The target is a Rieske domain-containing protein from Pseudomonadota.

Target sequence: MWNGEFGEALQMTLVKACTMSDLEDGEIFKAELADHAPLALYMIGDEIFATADICTHGEASLSEDGYIEDGKVICSWHDGAFDIRTGEPCRLPCMDPLQTFPIRIEGDAVFVEI

Starting binder: PMSAAERRRRLYEFFKRFRENVTEENIEEFRRELKEFVAVALGDIKASGEPDPEFLRSVEWVRRSIRGYKESLENGGTAEEARKFIQ

Modelled complex:
């Protein structure tokens, strides 16, 4: 956000990605954002996480072609995997991390910081 | 003994080097290096008593990549074409 004491704006944008009713435990939701590449949103129990939707290996859509297993998202194209909380690759051929995005919940609205 | 994180890091570095540098002339050196590394890693996993299935899945990916490269060359592919097989 803005940091007026130093005279420079912080580049943070809070964007509504979906509503709580869009999310289901164990499923991946694709958030289409106006001026940003799509994100994958994950509900695991009561926690919500966000990563880039496009796999860093083969450009598969993780929301469309991935699934959740033990806190990881598995890309079905080549079965590579990432840790959903950190974006770190944990199974070849995935080797480059996914970007992750902080989540904010306000009422039933789910926001991401981009 | 290597930790789980360290053996993953080393396998990823190995695969990156292999993918970027493999040739007909050096592929057997890569194969031998992998075999020696995996033997050490399997020993460390056994000694720790903590299974590491993600590491084993990644090793199998590397093994399949080496086989695919060799098969591409055996089927008349150029080295460049064979490297594109490695994903």
């Amino acid at each position: 956000m803005w940091n007026g004491e130093f005279g420079e704006a912080l580049q943070m944008t809070l964007v509504k990605a979906c509503t709580m009713s869009d999310l289901e435990d164990g499923e991946i939701f694709k958030a289409e954002l106006a001026d940003h590449a799509p994100l994958a949103l994950y509900m695991i129990g009561d926690e919500i996480f966000a990563t880039a939707d496009i796999c860093t290996h083969g450009e598969a859509s993780l929301s469309e072609d991935g699934y959740i297993e033990d806190g990881k998202v598995i890309c079905s194209w080549h079965d590579g995997a990432f840790d959903i909380r950190t974006g770190e690759p944990c199974r070849l051929p995935c080797m480059d991390p996914l970007q992750t995005f902080p989540i904010r919940i306000e009422g039933d609205a789910v926001f991401v910081e981009i | 003994p290597m930790s789980a994180a360290e053996r993953r890091r080393r396998l990823y570095e190995f695969f990156k080097r292999f993918r970027e540098n493999v040739t007909e002339e050096n592929i057997e050196e890569f194969r031998r290096e992998l075999k020696e590394f995996v033997a050490v890693a399997l020993g460390d996993i056994k000694a720790s008593g903590e299974p590491d299935p993600e590491f084993l899945r990644s090793v199998e990916w590397v093994r399949r990549s080496i086989r695919g490269y060799k098969e591409s060359l055996e089927n008349g592919g150029t080295a460049e074409e064979a490297r594109k097989f490695i994903q």

All structures and binding effects here are computed estimates, which only experiments could confirm.

## Step 1: Phe15→Leu

The binder's Phe15, in helix 1, rests against the target's Leu92 and Met95. Can a smaller hydrophobic residue do its job?

Leucine is predicted to impair binding and is dropped. The model cannot place this variant confidently, but leucine may cover the patch less well than a ring.

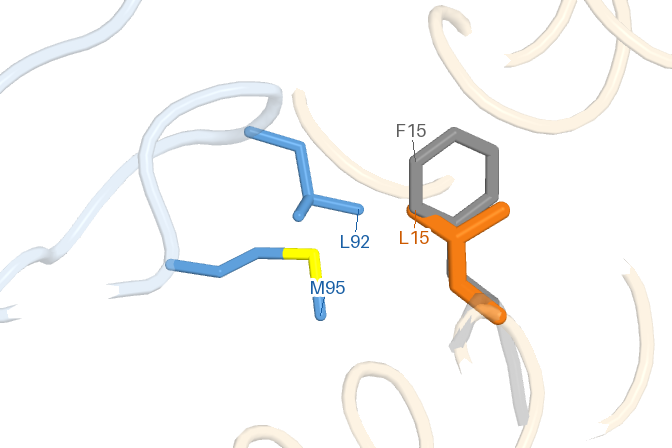
Phe15→Leu beside target Leu92 and Met95, with the old side chain gray, the new one orange and target residues blue. Throughout, dashed lines are the polar contacts of just the one model drawn; only those that persist from model to model count as bonds in the text.

## Step 2: Glu54→Val

In binder helix 3, Glu54 forms salt bridges with target Lys72 and Arg91. What happens with valine there?

The variant comes out behind in the prediction, so glutamate stays. No reliable complex emerges, though the likely cost is leaving two positive charges without their partner.

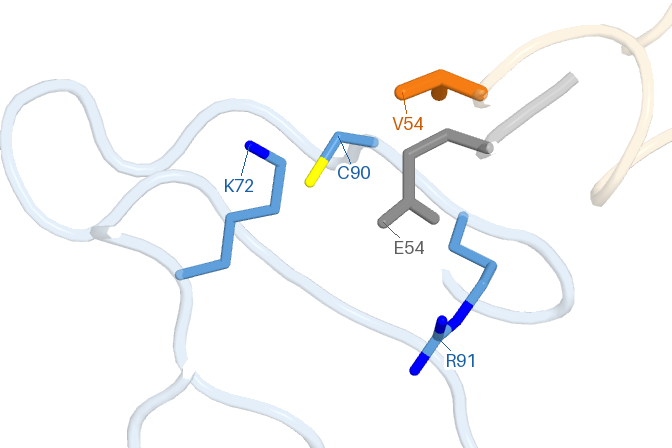
Glu54→Val near target Lys72 and Arg91.

## Step 3: Gln87→Met

The binder's terminal Gln87 touches and hydrogen-bonds to target His78, while a backbone hydrogen bond links it to target His57. Does methionine make a difference?

Predicted binding is about the same, and the edit is not kept. Methionine loses the bond to His78 but retains the other contacts, suggesting that this bond contributes little.

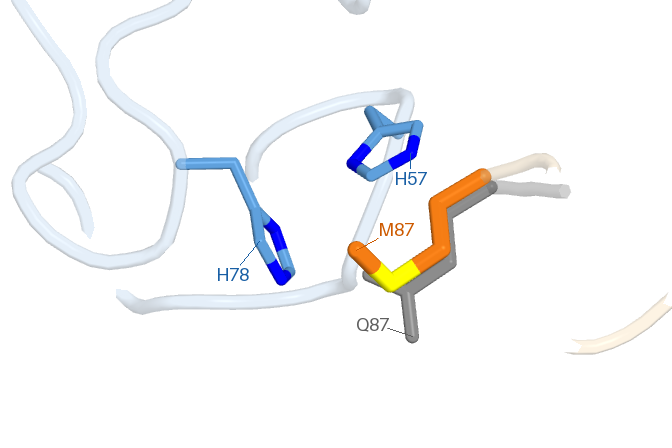
Gln87→Met with target His57 and His78.

## Step 4: Arg8→Lys

Arg8, in binder helix 1, lies against target Cys90. What if the same charge comes on a shorter side chain?

The predicted effect is positive, and Lys8 joins the parent sequence, the design on which further edits are made. Lysine hydrogen-bonds to the backbone of target Pro89, perhaps because its reach suits that spot better.

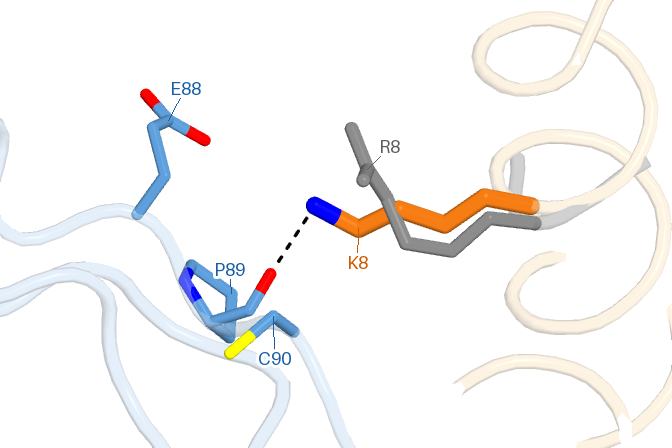
Arg8→Lys near target Glu88, Pro89 and Cys90.

## Step 5: Tyr12→Phe

Binder Tyr12 sits among target Pro89, Leu92 and Met95 and hydrogen-bonds to the backbone of Arg91. What does removing its hydroxyl do?

Phenylalanine comes out ahead in the prediction and is carried forward. The hydrogen bond goes, but the ring keeps its neighbors and also leans on Arg91. In this largely nonpolar patch, the bond may not have repaid the cost of stripping water from the hydroxyl.

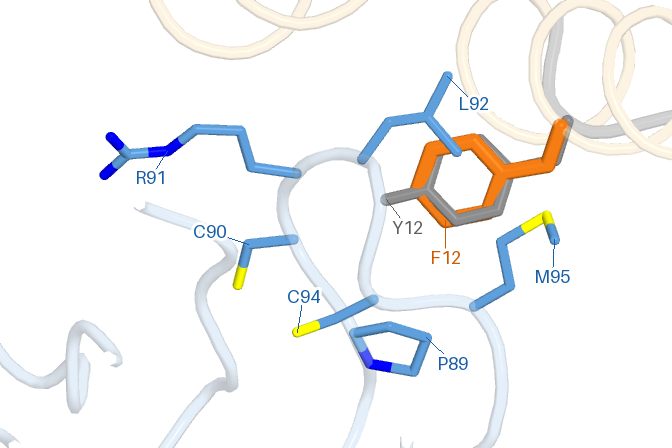
Tyr12→Phe among target Pro89, Arg91, Leu92 and Met95.

## Step 6: Phe12→Gln/Phe15→Ala

Both binder rings contact target Leu92 and Met95, and Phe12 also reaches Pro89 and Arg91. Can glutamine and alanine stand in?

The pair is predicted to impair binding severely and is discarded. The binder's placement becomes uncertain. Losing so much hydrophobic surface is the probable cause, although the two edits' shares cannot be separated.

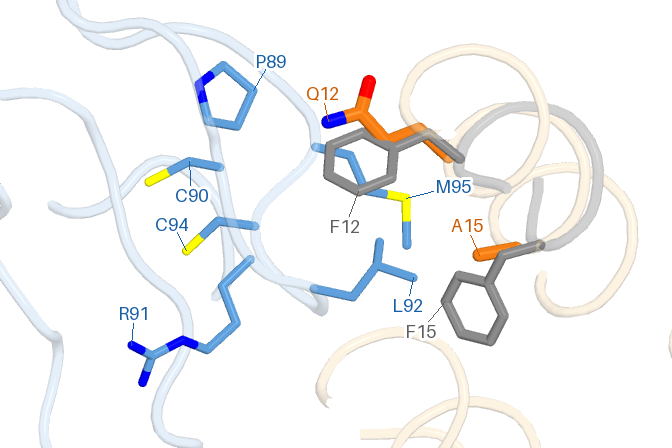
Phe12→Gln/Phe15→Ala facing target Pro89, Arg91, Leu92 and Met95.

## Step 7: Phe15→Ile

How does branched isoleucine fare where binder Phe15 meets target Leu92 and Met95?

It falls behind the parent sequence in the prediction and is set aside. Isoleucine touches both residues, but binder Phe12 loses target Arg91 and binder Trp61 loses target His78. The altered shape may disturb how the neighboring side chains sit.

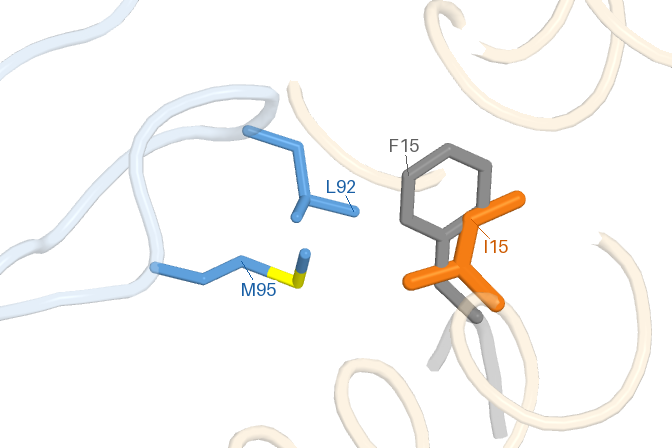
Phe15→Ile beside target Leu92 and Met95.

## Step 8: Trp61→His

Trp61, in binder helix 3, spans target His78, Leu92 and Pro93. Does ring size matter here?

The predicted effect is neutral, so the parent sequence stands. Histidine keeps Leu92 and Pro93, while binder Gln87 picks up His78 and binder Phe12 slips off target Arg91. These gains and losses may roughly cancel.

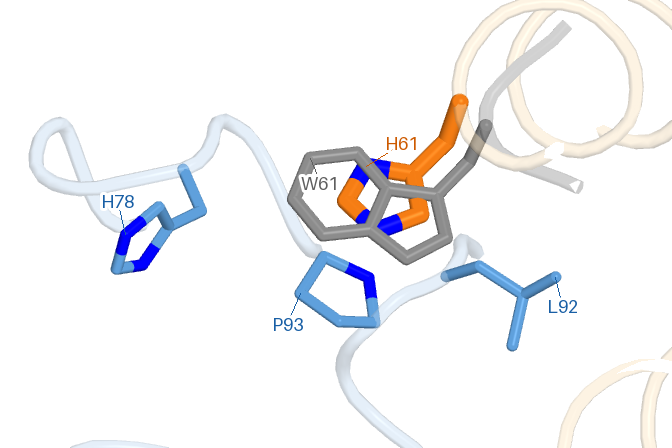
Trp61→His with target His78, Leu92 and Pro93.

## Step 9: Arg57→Gln

Binder Arg57 lies against target Arg91, putting two positive charges close together. What comes of neutralizing the binder's side?

Predicted binding hardly moves, and arginine stays. Glutamine still touches Arg91, and binder Gln87 gains a hydrogen bond to target His78. The repulsion seems to cost little, possibly because the binder's acidic Glu54 is nearby.

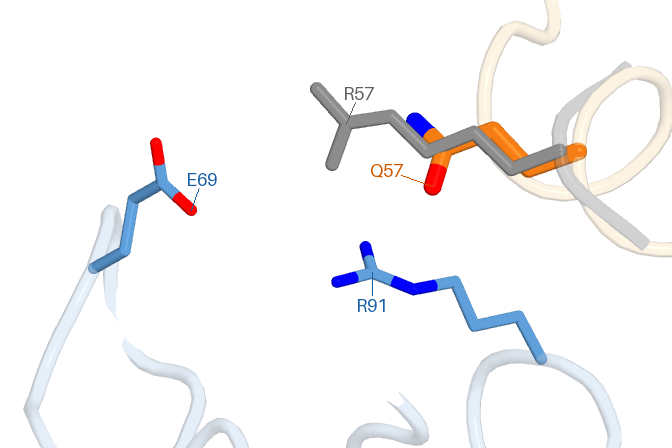
Arg57→Gln near target Glu69 and Arg91.

## Step 10: Phe15→Leu

Binder Phe15 still rests on target Leu92 and Met95. How does leucine do now that Lys8 and Phe12 are in place?

The predicted effect is again negative, and Phe15 remains. This time leucine is modelled touching both residues, while binder Phe12 loses target Arg91. Reaching the same partners apparently does not mean fitting them equally well.

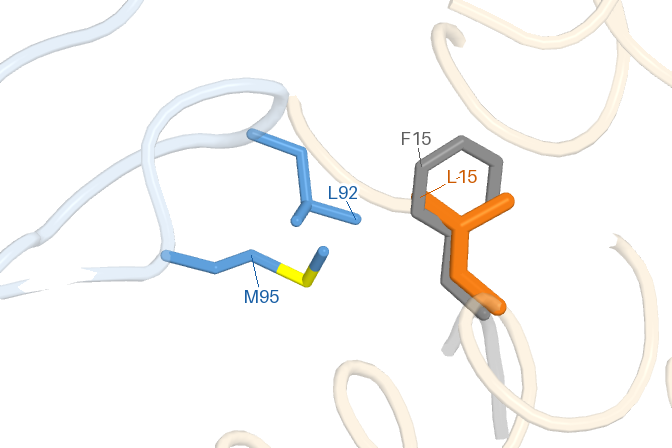
Phe15→Leu against target Leu92 and Met95.

## Step 11: Leu11→Lys

Leu11, in binder helix 1, touches target Leu92. Can this position take a charge?

Lysine comes out far behind in the prediction and is rejected. There is no dependable structure to inspect, but pressing a charged group against a hydrophobic side chain is a plausible penalty.

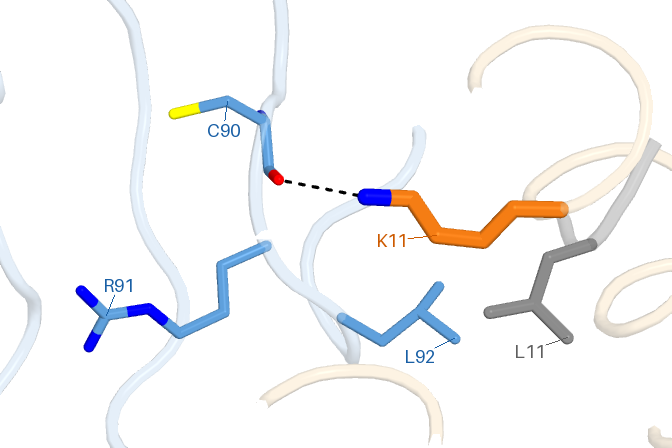
Leu11→Lys near target Cys90, Arg91 and Leu92.

## Step 12: Phe15→Tyr/Trp61→Asn

Binder Phe15 contacts target Leu92 and Met95, and binder Trp61 covers target His78, Leu92 and Pro93. What if both become more polar?

The prediction is about level, and neither edit is kept. Tyr15 touches Leu92 and Pro93, while Asn61 hydrogen-bonds to the target backbone at Asp79 and Leu92. Binder Gln87 gains His78, and binder Phe12 loses target Arg91. New hydrogen bonds may offset the lost packing.

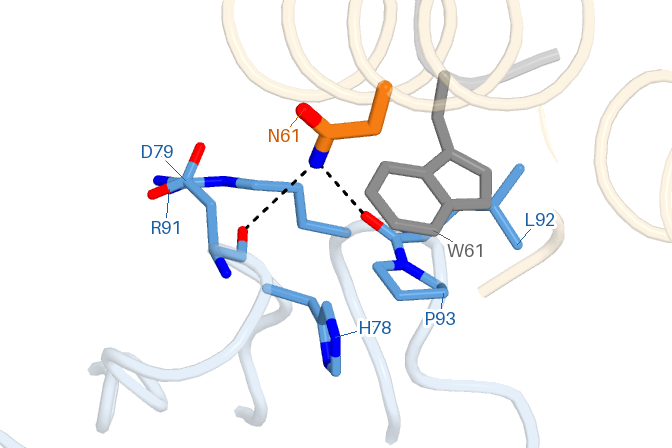
Trp61→Asn among target His78, Asp79, Leu92 and Pro93.

## Step 13: Lys16→Arg/Trp61→His

Lys16, in binder helix 1, has no steady target contact, while binder Trp61 meets target His78, Leu92 and Pro93. What do arginine and histidine do together?

They are predicted to improve binding, and both enter the parent sequence. Arg16 reaches target Met95, His61 holds Leu92 and Pro93, and binder Gln87 settles against His78. Histidine alone was neutral on the same parent sequence in step 8, so Arg16 probably supplies the gain, at least alongside His61.

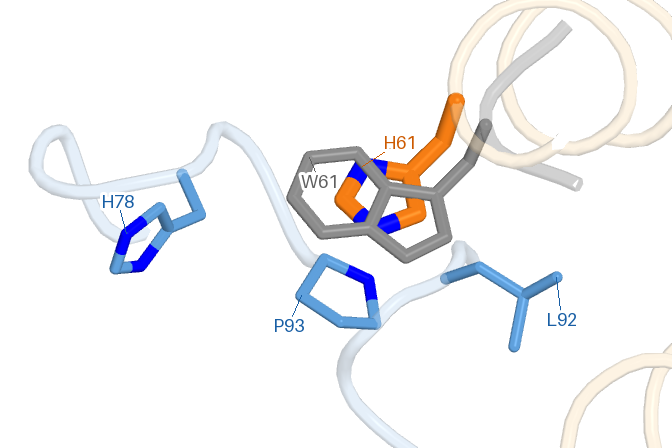
Trp61→His beside target His78, Leu92 and Pro93.

## Step 14: Ser58→Thr

Ser58, in binder helix 3, touches target Leu92 and hydrogen-bonds to its backbone. What does one extra methyl group do?

The predicted effect is strongly negative, so serine stays. The model finds no convincing arrangement for the complex. Threonine retains a hydroxyl, but its branch may crowd the site or turn that hydroxyl away from its partner.

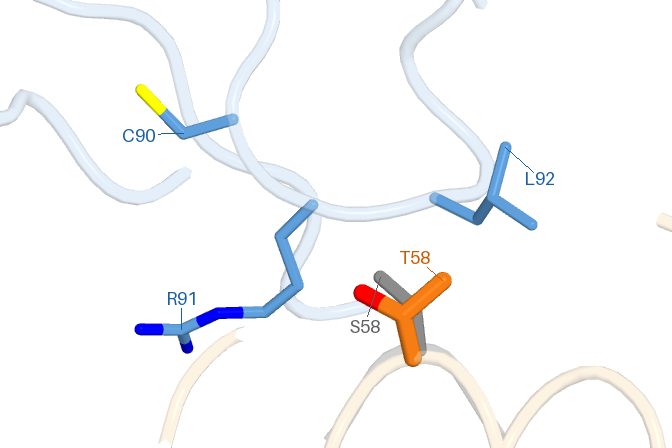
Ser58→Thr near target Cys90, Arg91 and Leu92.

## Step 15: Lys8→Phe

Binder Lys8 hydrogen-bonds to the backbone of target Pro89 and, in the current model, forms a salt bridge with target Glu88. Would an aromatic ring suit this spot?

The variant comes out far behind in the prediction and is dropped. Its docking is uncertain, but phenylalanine can make neither polar interaction, and its bulk may add to the cost.

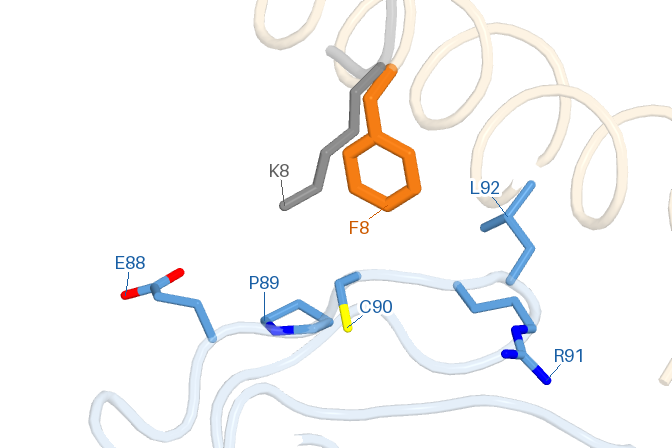
Lys8→Phe near target Glu88, Pro89 and Cys90.

## Step 16: Lys35→Glu

Lys35, in binder helix 2, makes no lasting contact with the target. Does reversing its charge matter?

The edit is predicted to improve binding greatly and joins the parent sequence. Glu35 has no steady target contact either, so contacts do not explain the result. A change in overall charge or in the stability of the binder's fold is possible.

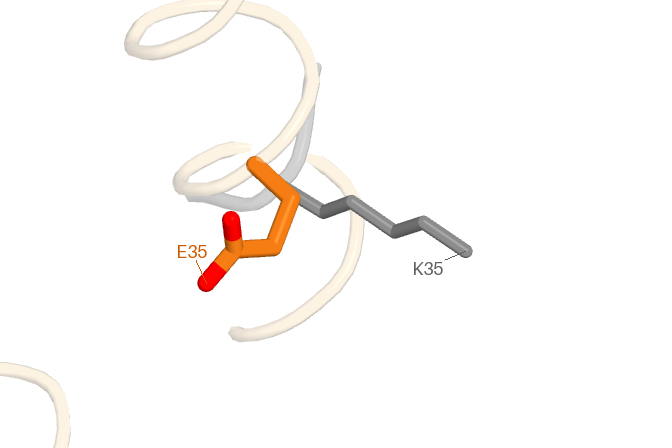
Lys35→Glu, with no target residue close enough to be drawn.

## Step 17: Phe12→Ile/Glu54→Ile

Binder Phe12 rests on target Pro89, Leu92 and Met95, and binder Glu54 pairs with target Lys72 and Arg91. Can isoleucine serve in both places?

The prediction puts this variant far behind, and both edits are discarded. Ile12 reaches only Met95, while Ile54 touches Lys72 and Arg91 without the salt bridges. Either loss could matter, and a new salt bridge from binder Arg57 to target Asp79 apparently cannot compensate.

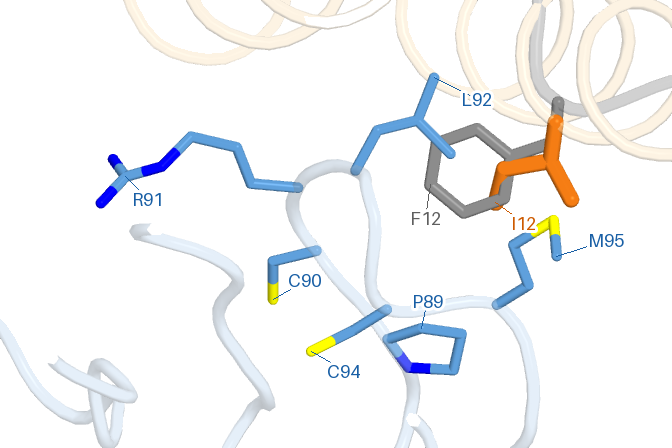
Phe12→Ile among target Pro89, Leu92 and Met95.

## Step 18: Lys8→Ile

Binder Lys8 holds its hydrogen bond to the backbone of target Pro89. How does a compact hydrophobic residue compare?

Isoleucine is predicted to impair binding, so lysine remains. Ile8 only grazes target Cys90, which binder Phe12 now also contacts. The missing hydrogen bond is the likely cost.

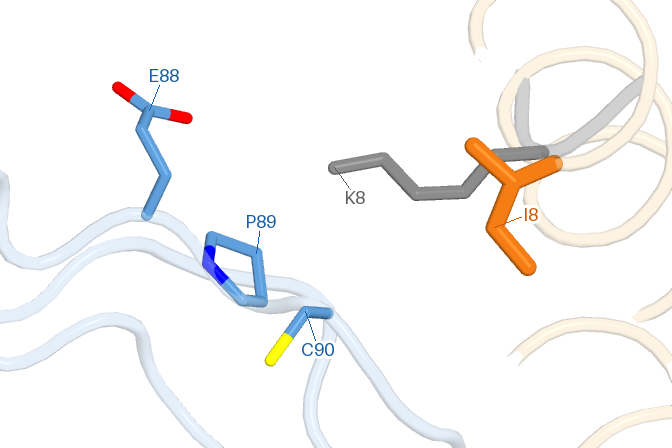
Lys8→Ile near target Glu88, Pro89 and Cys90.

## Step 19: Phe15→Tyr

Binder Phe15 lies on target Leu92 and Met95. What does adding a hydroxyl do on its own?

Predicted binding is essentially unchanged, and the edit is not kept. Tyrosine retains both contacts, which supports the idea that the aromatic ring is what counts here.

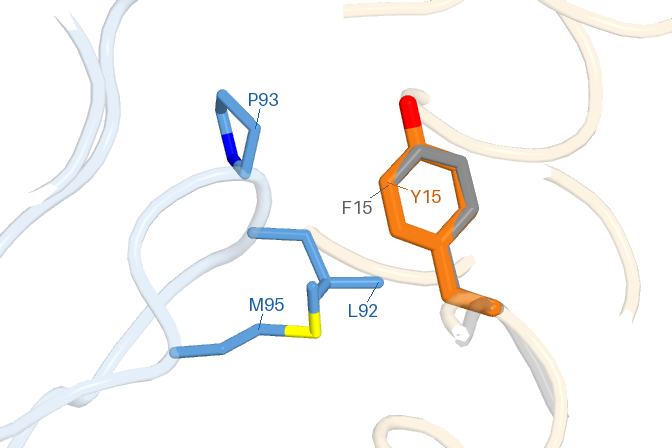
Phe15→Tyr beside target Leu92, Pro93 and Met95.

## What the predictions favor

The best design is the parent sequence from step 16, carrying Arg8→Lys/Tyr12→Phe/Lys16→Arg/Lys35→Glu/Trp61→His. It comes out far ahead of the start in the prediction, with a confidently modelled interface.

Final binder: PMSAAERKRRLFEFFRRFRENVTEENIEEFRRELEEFVAVALGDIKASGEPDPEFLRSVEHVRRSIRGYKESLENGGTAEEARKFIQ

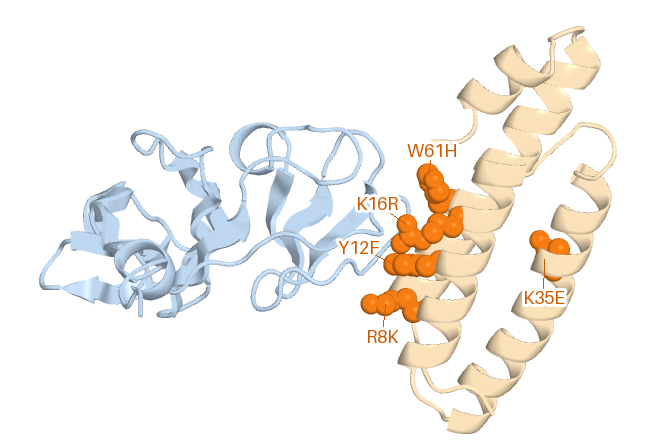
The final complex, with the target pale blue, the binder pale orange and side chains that differ from the start as orange spheres.

The predictions favor a hydrophobic face on binder helix 1, covering target Pro89, Leu92 and Met95. That means leucine at position 11, phenylalanine over tyrosine at 12, and either of those rings at 15.

Around this face they favor well-placed polar groups. Binder Lys8 and the small Ser58 hydrogen-bond to the target backbone, and binder Glu54 pairs with target Lys72 and Arg91. Binder Arg16 lies on target Met95 and, in the final model, forms a salt bridge with target Asp96. Binder positions 57, 61 and 87 tolerate the replacements tried, while glutamate is strongly preferred over lysine at 35 for reasons the contacts leave open.

The binder changes that the predictions warn against are lysine at 11, aliphatic side chains at 15, hydrophobic residues at 8 or 54, and a branched side chain such as threonine at 58.